Designing a minibinder against Primosomal protein I

The target is Primosomal protein I, with this sequence: MSNVVRIEELRLQQVAKQKTEQQGAKKVSVDDGFTAIPNELLKAILRSKVLGWKGSYLLATILKTLSWHKESDWFTHSQVCEMMNIEPTKYHINQLSAARKELIKERVLFESGKKTGVNLDVFKWEMVNPEKVGSSRNNRDLIPEKVGNGYPEKVGNTKETITKEKINTPIIPQGENLPDGKSLAKSPRRVGEKINFDQIAECWNSENENRGGQLPFVEKINDKRKRAIKKFLGELKAPTAECAANYFRAFFEAMKPHHWGENDRGWRANFDFAIRADIVLRVREEAL

The starting design is a minibinder of 88 residues in four helices: PDFRELYEREGLRRAMRKAFAMLHEYYNAVERAVREGRIDEARYLQELALAIVRQVEAIAALPEVPEEARRKILRLARNNRRAYERLL

A model of the two together, with the target as the first chain:
């Protein structure tokens, strides 16, 4: 066991070293980092013909947000300069600031508090013909009504609650997908209708393992956990291992980044959290 | 995502937590694509997820990473690789 682990570590160290040396002399790859961009967003960027400082700022925003599966993020113009490999002079900062303001005005970007993000509702992008819109601003006879304050600030912020819900929809926290029922029928059926506590813990441990085993496993079931499991089974459609397994699958699918440790304290979800009645309800209501 | 850059900026713990959280998101996406019959999309998403796994493995192999952390990270990376293989 330990010899096998050490050999594998040596192989991986050799691969990492070899890749580092080859990267100094070869083409880039997804192993150097990547951003998955929806094709319709990429097409909207092409059709907008956004270039120059606006194009650079938009790409920087994409790298700060979409690359990390975030809707928005806080970052400074100096950080954008660093990404562009240019000095953060007053001129460069002012150009990026102006580009950001224009992109927000055009609804290509949005602002949420101090954060900036890409507006994925590309149908709302106001990418008017730059010659016409630019001429309108330079001519004092022309008044850009689209810039009116009463429209974008309030309506643009409807993304708050509803947008977050779209990212984490929809989970069916129930045993309706019945192939699982037949899997359970191979167990000792003489146990009756009650499910032993070890079997419920194994439903959690199995799902955790299937997804890479990152969360704490259940190793012991004390009396406190037994009482919690009993209450948990009462919250399910039926108090069966099948329904528990289906619930855990739904729970794992519904988990958000902070349940995986993306928070200030590094807290991660666990078995005791997942079986709480309020959590079961939130998973069922798609509100986790 | 560029996890070597994140590791250098925010440290090992935060980089690994973000990587494994994103691997969870990719797992859901691959599983959904398989369930809906979009096998080519599922394989493409799996390739992206495995690129994250390879970045994690390269970071774990850095000499400054403590041996206990390296062993844990490599075990989780192997488990994630197997999890994706079971989907397709």
């Amino acid at each position: 066991m330990s010899n096998v682990v050490r050999i594998e570590e040596l192989r991986l160290q050799q691969v990492a070293k070899q890749k580092t040396e080859q990267q100094g002399a070869k083409k880039v790859s997804v192993d150097d980092g990547f951003t998955a961009i929806p094709n319709e967003l990429l097409k909207a960027i092409l059709r907008s013909k956004v270039l120059g400082w606006k194009g650079s700022y938009l790409l920087a925003t994409i790298l700060k947000t979409l690359s990390w599966h975030k809707e928005s993020d806080w970052f400074t113009h100096s950080q954008v300069c660093e990404m562009m490999n240019i000095e953060p002079t007053k001129y460069h900062i002012n150009q990026l600031s102006a580009a950001r303001k224009e992109l927000i005005k055009e609804r290509v970007l949005f602002e949420s508090g101090k954060k900036t993000g890409v507006n994925l509702d590309v149908f709302k992008w106001e990418m008017v013909n730059p010659e016409k819109v630019g001429s309108s601003r330079n001519n004092r006879d022309l008044i850009p009504e689209k810039v009116g304050n009463g429209y974008p600030e309030k309506v643009g912020n409807t993304k708050e609650t509803i947008t977050k819900e779209k990212i984490n929809t929809p989970i069916i926290p129930q045993g309706e997908n019945l192939p699982d029922g037949k899997s359970l029928a191979k167990s000792p059926r003489r146990v009756g209708e009650k499910i032993n506590f070890d079997q419920i813990a194994e439903c959690w441990n199995s799902e955790n393992e299937n997804r890479g085993g990152q969360l704490p496993f259940v190793e012991k079931i004390n009396d406190k956990r037994k009482r919690a499991i009993k209450k948990f089974l009462g919250e399910l459609k039926a108090p069966t291992a099948e329904c528990a397994a289906n619930y855990f699958r739904a729970f794992f699918e519904a988990m958000k980044p902070h349940h995986w440790g993306e928070n200030d304290r590094g807290w991660r979800a666990n078995f005791d959290f997942a079986i709480r009645a309020d959590i079961v309800l939130r998973v069922r209501e798609e509100a986790l | 995502p560029d996890f070597r850059e994140l590791y250098e900026r925010e440290g090992l713990r935060r980089a690994m937590r973000k990587a494994f959280a994103m691997l969870h998101e990719y797992y859901n996406a691959v599983e959904r694509a398989v369930r809906e019959g979009r096998i080519d999309e599922a394989r493409y998403l799996q390739e992206l997820a495995l690129a994250i796994v390879r970045q994690v493995e390269a970071i774990a192999a850095l000499p400054e990473v403590p041996e206990e952390a390296r062993r844990k990270i490599l075990r989780l990376a192997r488990n994630n690789r197997r999890a994706y293989e079971r989907l397709l």

All structures and changes in binding described here are computed by a model, and none is measured.

The site has two sides. On one, the target presents the aromatic residues Phe34, Trp68 and His69, with Val30 and Asp31 nearby. The binder meets them with its N terminus, helix 1 and parts of helices 2 and 3. The other side is more polar, with target Asn210, Arg211, Gln214, Glu253 and Glu262 alongside Trp260, and it faces binder helices 2 and 4. Each variant is made from the baseline, the best design so far, and compared with it.

Leu74Ile, in helix 4, leaves predicted binding about the same. The leucine only grazes target Leu12, and its isomer makes no lasting contact, so there appears to be little packing at stake. The starting design remains the baseline.

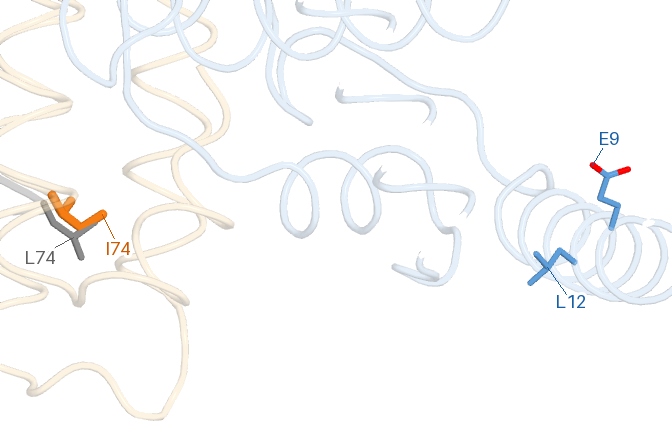
Leu74Ile near target Glu9 and Leu12, with the old side chain in gray, the new one in orange and target residues in blue. Only one of the repeated predictions is pictured each time, with dashes for its possible hydrogen bonds; the description keeps to bonds found in a majority of the models.

Pro1Met/Gln55Arg is a poorer predicted binder and is set aside. At the N terminus, methionine keeps proline's backbone hydrogen bond with target Phe34 and its packing against Phe34 and Trp68, and also reaches Ser67. In helix 3, however, Gln55 rests against target Asp31, whereas arginine only brushes Asp31 and Asp32 despite their opposite charge. The binder shifts, and its Ala51 leaves target Phe34. A less well seated helix 3 could explain the loss, though either substitution might cause it.

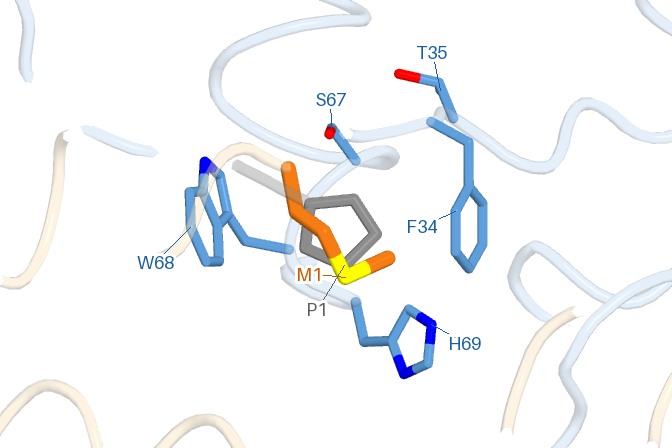
Pro1Met with target Phe34, Ser67 and Trp68.

Ala21Ser gives a better predicted binder and becomes the baseline. In helix 2, alanine lies against target Trp260 and Glu262. Serine gives up the tryptophan contact but stays against Glu262 and hydrogen bonds to it. The likely benefit is that a hydroxyl supplies a donor for the carboxylate while adding very little bulk.

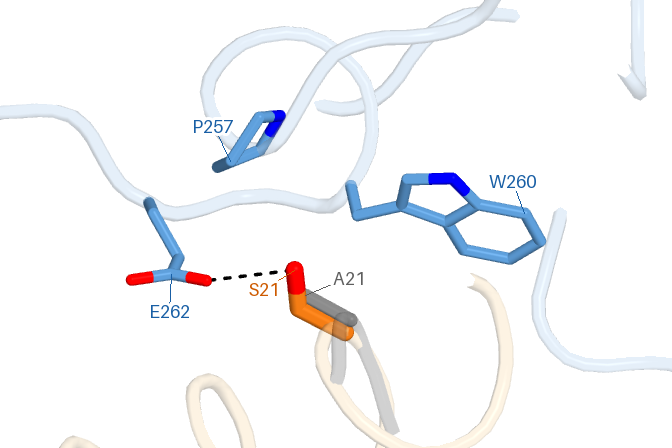
Ala21Ser with target Pro257, Trp260 and Glu262.

With Arg32Phe, predicted binding is essentially unchanged, and the arginine stays. This helix 2 residue pairs with target Glu253 in the starting design, but has no stable partner in the present baseline. Phenylalanine finds none either, although the binder shifts. An aromatic ring presumably needs a surface to lie on before it can contribute.

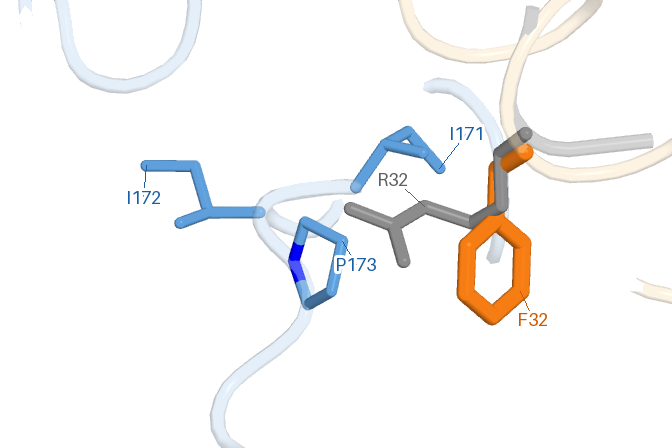
Arg32Phe with target Ile171, Ile172 and Pro173.

Phe3Leu/Leu6Val makes a poorer predicted binder and is dropped. Both helix 1 positions still touch target Trp68, but smaller side chains probably cover less of its broad indole ring. Elsewhere, binder Ser21 loses its hold on target Glu262, and binder Arg35 loses a salt bridge to target Glu253. This variant alone cannot divide the cost between the substitutions.

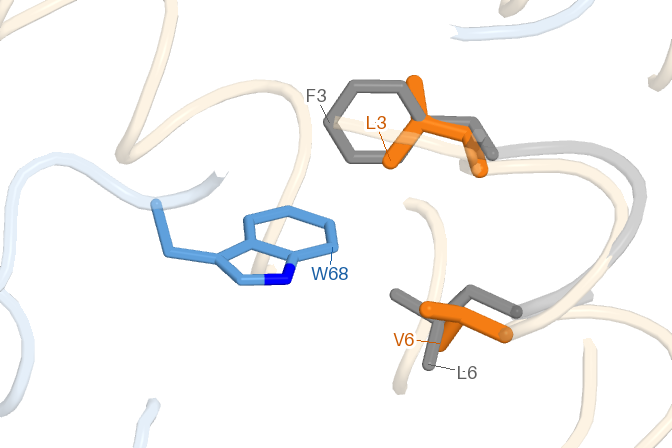
Phe3Leu/Leu6Val with target Trp68.

Arg17Asn is neither a better nor a poorer predicted binder, so the baseline stands. The helix 2 arginine lies against target Gly261 and Arg268, bringing like charges together. Asparagine removes that pairing and hydrogen bonds to Arg268 and the Gly261 backbone as the binder shifts. The new contacts look more favorable, and they do not explain the lack of gain.

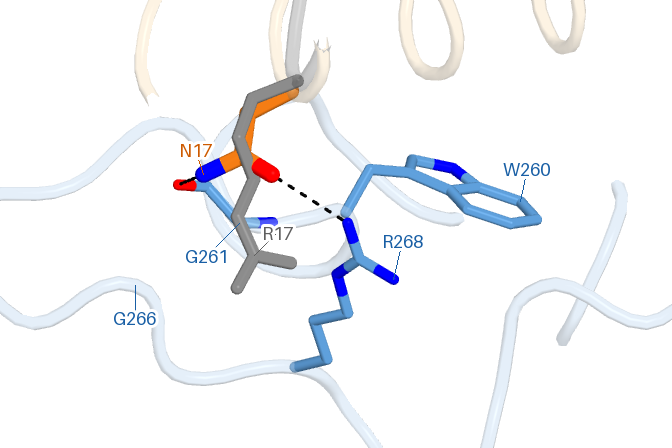
Arg17Asn with target Trp260, Gly261 and Arg268.

Met22Leu also yields a comparable predicted binder and is not kept. From helix 2, the flexible methionine reaches target Trp68 and His69, while the shorter, branched leucine touches only His69. The tryptophan contact seems dispensable here, perhaps because other binder residues still surround that ring.

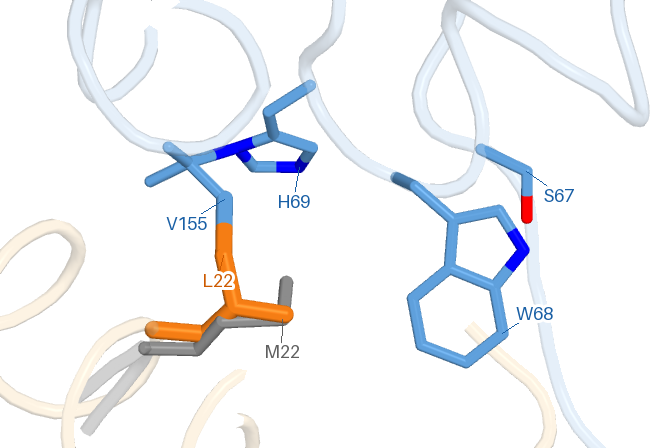
Met22Leu with target Ser67, Trp68 and His69.

Arg54Asn/Val56Ala/Tyr84His is a better predicted binder, and all three substitutions enter the baseline. At position 54 in helix 3, a salt bridge to target Asp31 becomes a neutral amide's hydrogen bond, with packing preserved. Binder positions 56, in helix 3, and 84, in helix 4, have no persistent target contact before or after. Binder Arg17 no longer sits near the like charge of target Arg268, but some packing is also lost. The contacts give no clear cause, and no single substitution can take the credit.

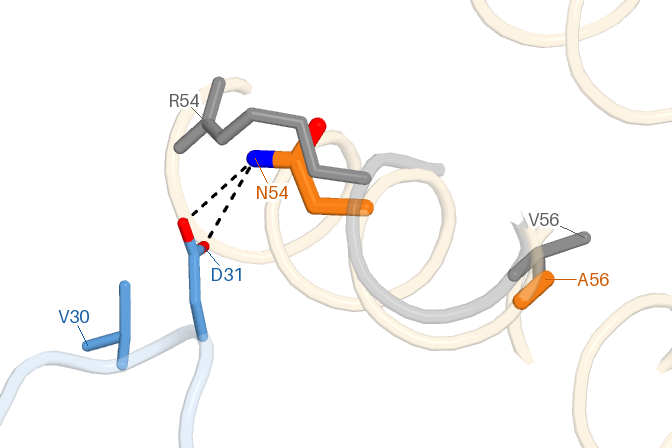
Arg54Asn and Val56Ala with target Val30 and Asp31.

Ala83Asp produces a much poorer predicted binder and is rejected. The small helix 4 alanine sits against target Arg211. Aspartate instead forms a salt bridge with target Arg265, and the binder moves, so that its Lys18 and Ser21 lose their bonds to target Glu262. The added charge appears to draw the binder toward a new partner at the expense of established ones. A new salt bridge can thus accompany a large net loss.

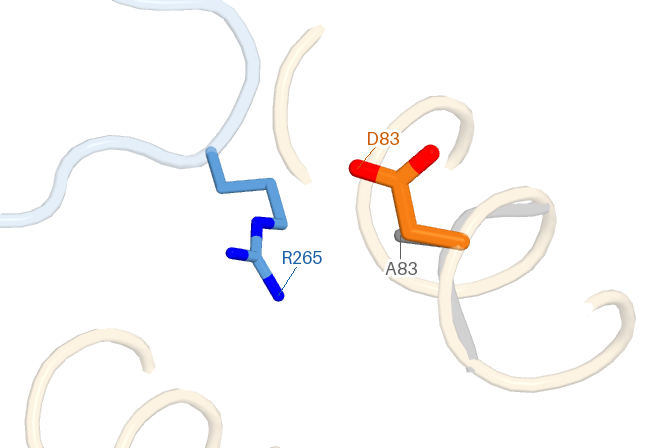
Ala83Asp with target Arg265, the old binder superimposed on the new pose.

Pro1Trp/Tyr26Met/Asn28His is a far poorer predicted binder too, and is discarded. In the baseline, binder Pro1 and Tyr26 contact the target's aromatic patch, while binder Asn28 hydrogen bonds to target Arg211 and the Glu253 backbone. The variant cannot be placed reliably, so its contacts are unknown. Disturbing both sides of the site at once is a plausible cause.

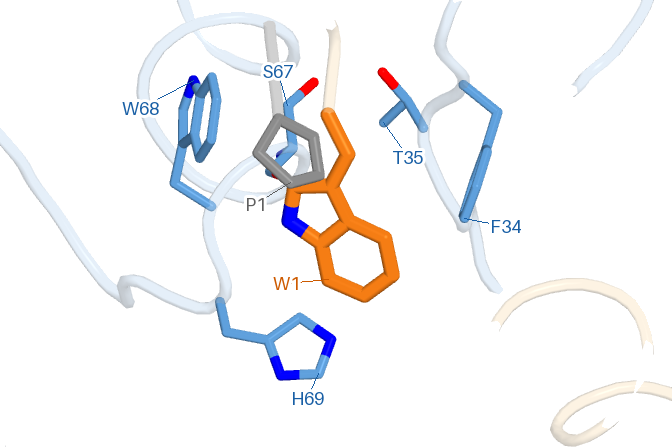
Pro1Trp with target Phe34, Trp68 and His69.

Glu31Asp/Asn80Trp comes out as a poorer predicted binder, leaving the baseline in place. Binder Glu31, in helix 2, forms a salt bridge with target Arg211 while lying near the like charge of Glu253; the shorter aspartate reaches neither. In helix 4, tryptophan retains asparagine's hydrogen bond to target Gln214 and adds packing against Arg211 and Gly212, but the binder shifts and its Ala83 loses target Arg211. Either the missing salt bridge or the bulky ring could be responsible.

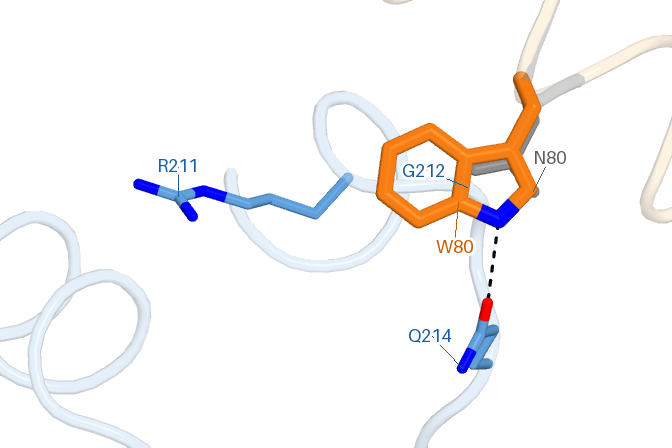
Asn80Trp with target Arg211, Gly212 and Gln214, the old binder superimposed on the new pose.

Glu68Arg/Asn80His, both in helix 4, gives a better predicted binder and is carried forward. Histidine hydrogen bonds to target Gln214, as asparagine does, with less bulk than tryptophan. Binder position 68 reverses its charge but has no settled target contact in either form. Since no contact is gained, the source of the improvement is unclear, and the credit belongs to the pair.

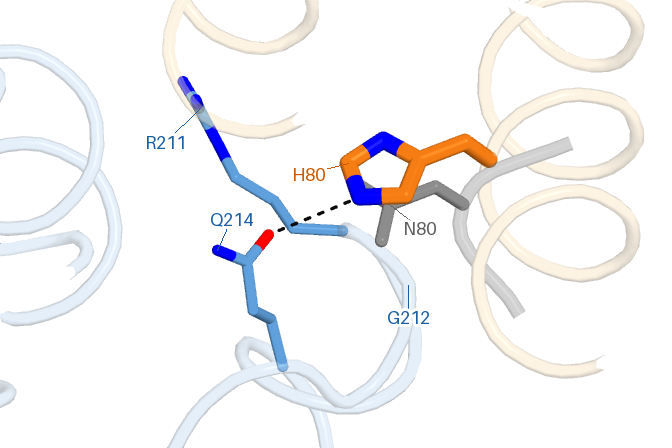
Asn80His with target Arg211, Gly212 and Gln214.

Phe3Leu, now on its own, is a poorer predicted binder, so phenylalanine stays. Leucine still touches target Trp68, and binder Lys18 even gains a hydrogen bond to that residue's backbone. The result suggests that a flat aromatic ring suits the indole better than a smaller aliphatic group does. It may also account for some of the earlier loss with Phe3Leu/Leu6Val.

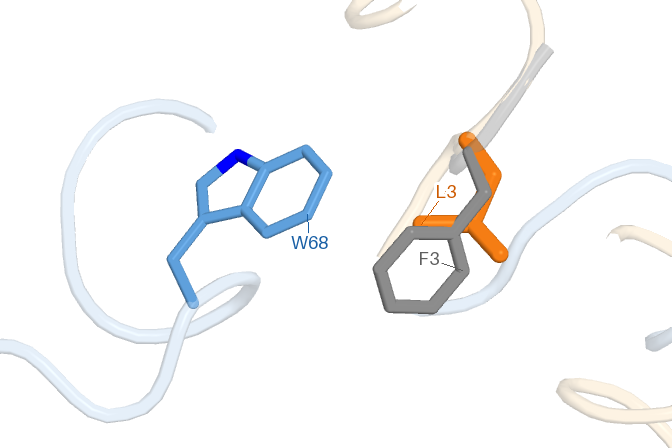
Phe3Leu with target Trp68.

A poorer predicted binder also results from Tyr26Lys/Leu45Phe, which is not adopted. The helix 2 tyrosine lies against target Phe34 and His69 and hydrogen bonds to the histidine. Lysine merely skims His69, and the binder shifts. Binder position 45, in helix 3, engages the target with neither side chain, so losing the tyrosine is the likelier cause, although it is not tested alone.

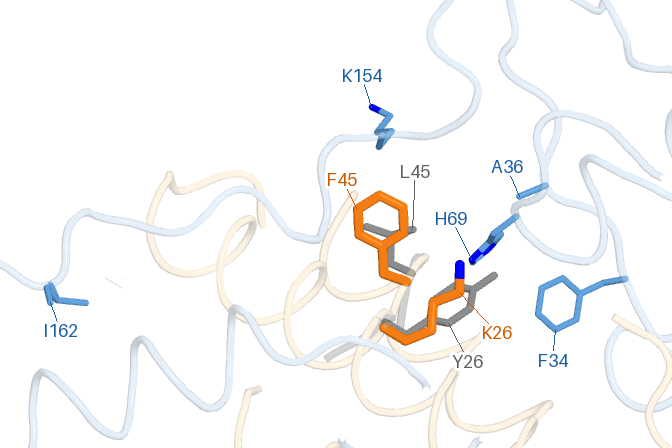
Tyr26Lys/Leu45Phe with target Phe34, Ala36 and His69.

Glu31Asp/Arg32Leu/Asn54Arg is about level in predicted binding, and the baseline is retained. Shortening binder Glu31 removes its approach to the like charge of target Glu253. Leucine at binder position 32 trades arginine's glancing contacts for packing against target Lys166, and arginine at 54 restores the salt bridge to target Asp31. These effects may be small or may cancel, which is further reason not to credit the earlier gain to binder Asn54 alone.

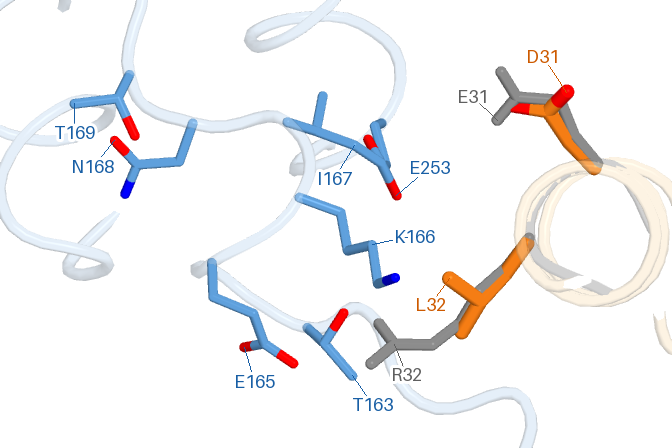
Glu31Asp and Arg32Leu with target Glu165, Lys166, Ile167 and Glu253.

Phe3Leu/Leu6Trp/Gln55Trp is a much poorer predicted binder and is discarded. Binder positions 3 and 6 both lose target Trp68, with the new Trp6 only grazing target Val30. Binder Trp55 leaves target Asp31 for a faint contact with Asn39, and the whole binder sits differently. Probably the large rings cannot fit the original arrangement, especially with binder Phe3 gone.

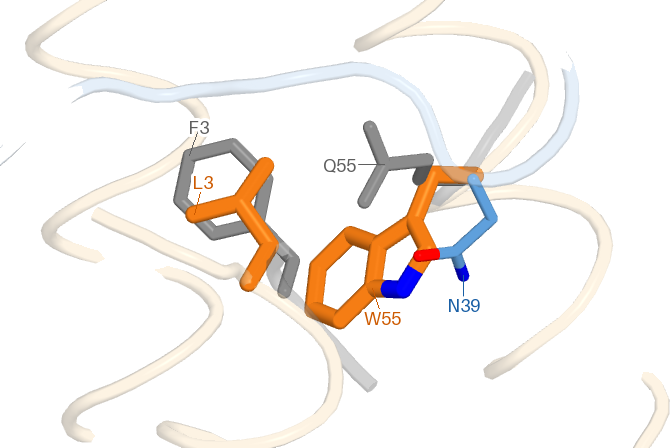
Phe3Leu and Gln55Trp with target Asn39, the old binder superimposed on the new pose.

The best design carries Ala21Ser/Arg54Asn/Val56Ala/Glu68Arg/Asn80His/Tyr84His. It is a far better predicted binder than the start, and its interface is modelled with confidence. Its sequence is: PDFRELYEREGLRRAMRKAFSMLHEYYNAVERAVREGRIDEARYLQELALAIVNQAEAIAALPEVPERARRKILRLARNHRRAHERLL

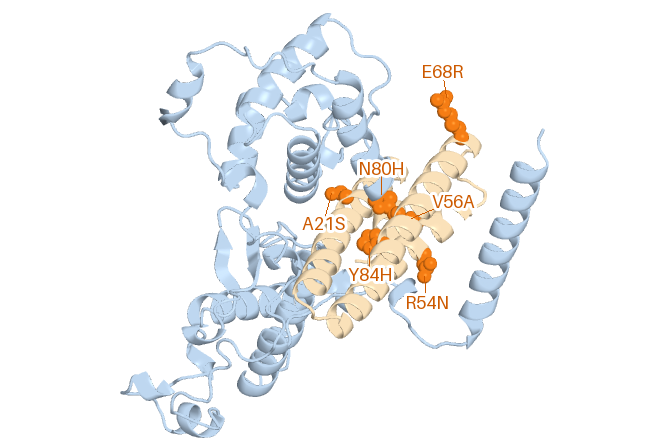
The final complex, with the target in pale blue, the binder in pale orange and side chains that differ from the start as orange spheres.

On the aromatic side of this target, the predictions favor rings supported by hydrophobic packing. Binder Phe3 and Leu6 meet target Trp68, binder Tyr26 spans target Phe34 and His69, and binder Pro1, Leu48, Ala51 and Ile52 gather around target Phe34. The evidence is most direct for phenylalanine at binder position 3, while position 22 accepts methionine or leucine. Target Asp31 is served by glutamine at binder position 55 and, apparently, either asparagine or arginine at 54.

On the polar side, the predictions favor hydrogen bonding groups that fit the existing arrangement. Binder Ser21, the only substitution shown to help by itself, joins binder Lys18 in holding target Glu262. Binder Asn28 links target Arg211 and Glu253, binder His80 bonds to target Gln214, and a small, uncharged alanine at binder position 83 fits against target Arg211.

Within the binder, the predictions argue against aspartate at 83 and leucine at 3. Less directly, since these come in combinations, they disfavor replacing Pro1 or Tyr26 and placing very large side chains at 6, 55 or 80. Above all, they favor keeping both sides of the site engaged over gaining a new contact that moves the binder.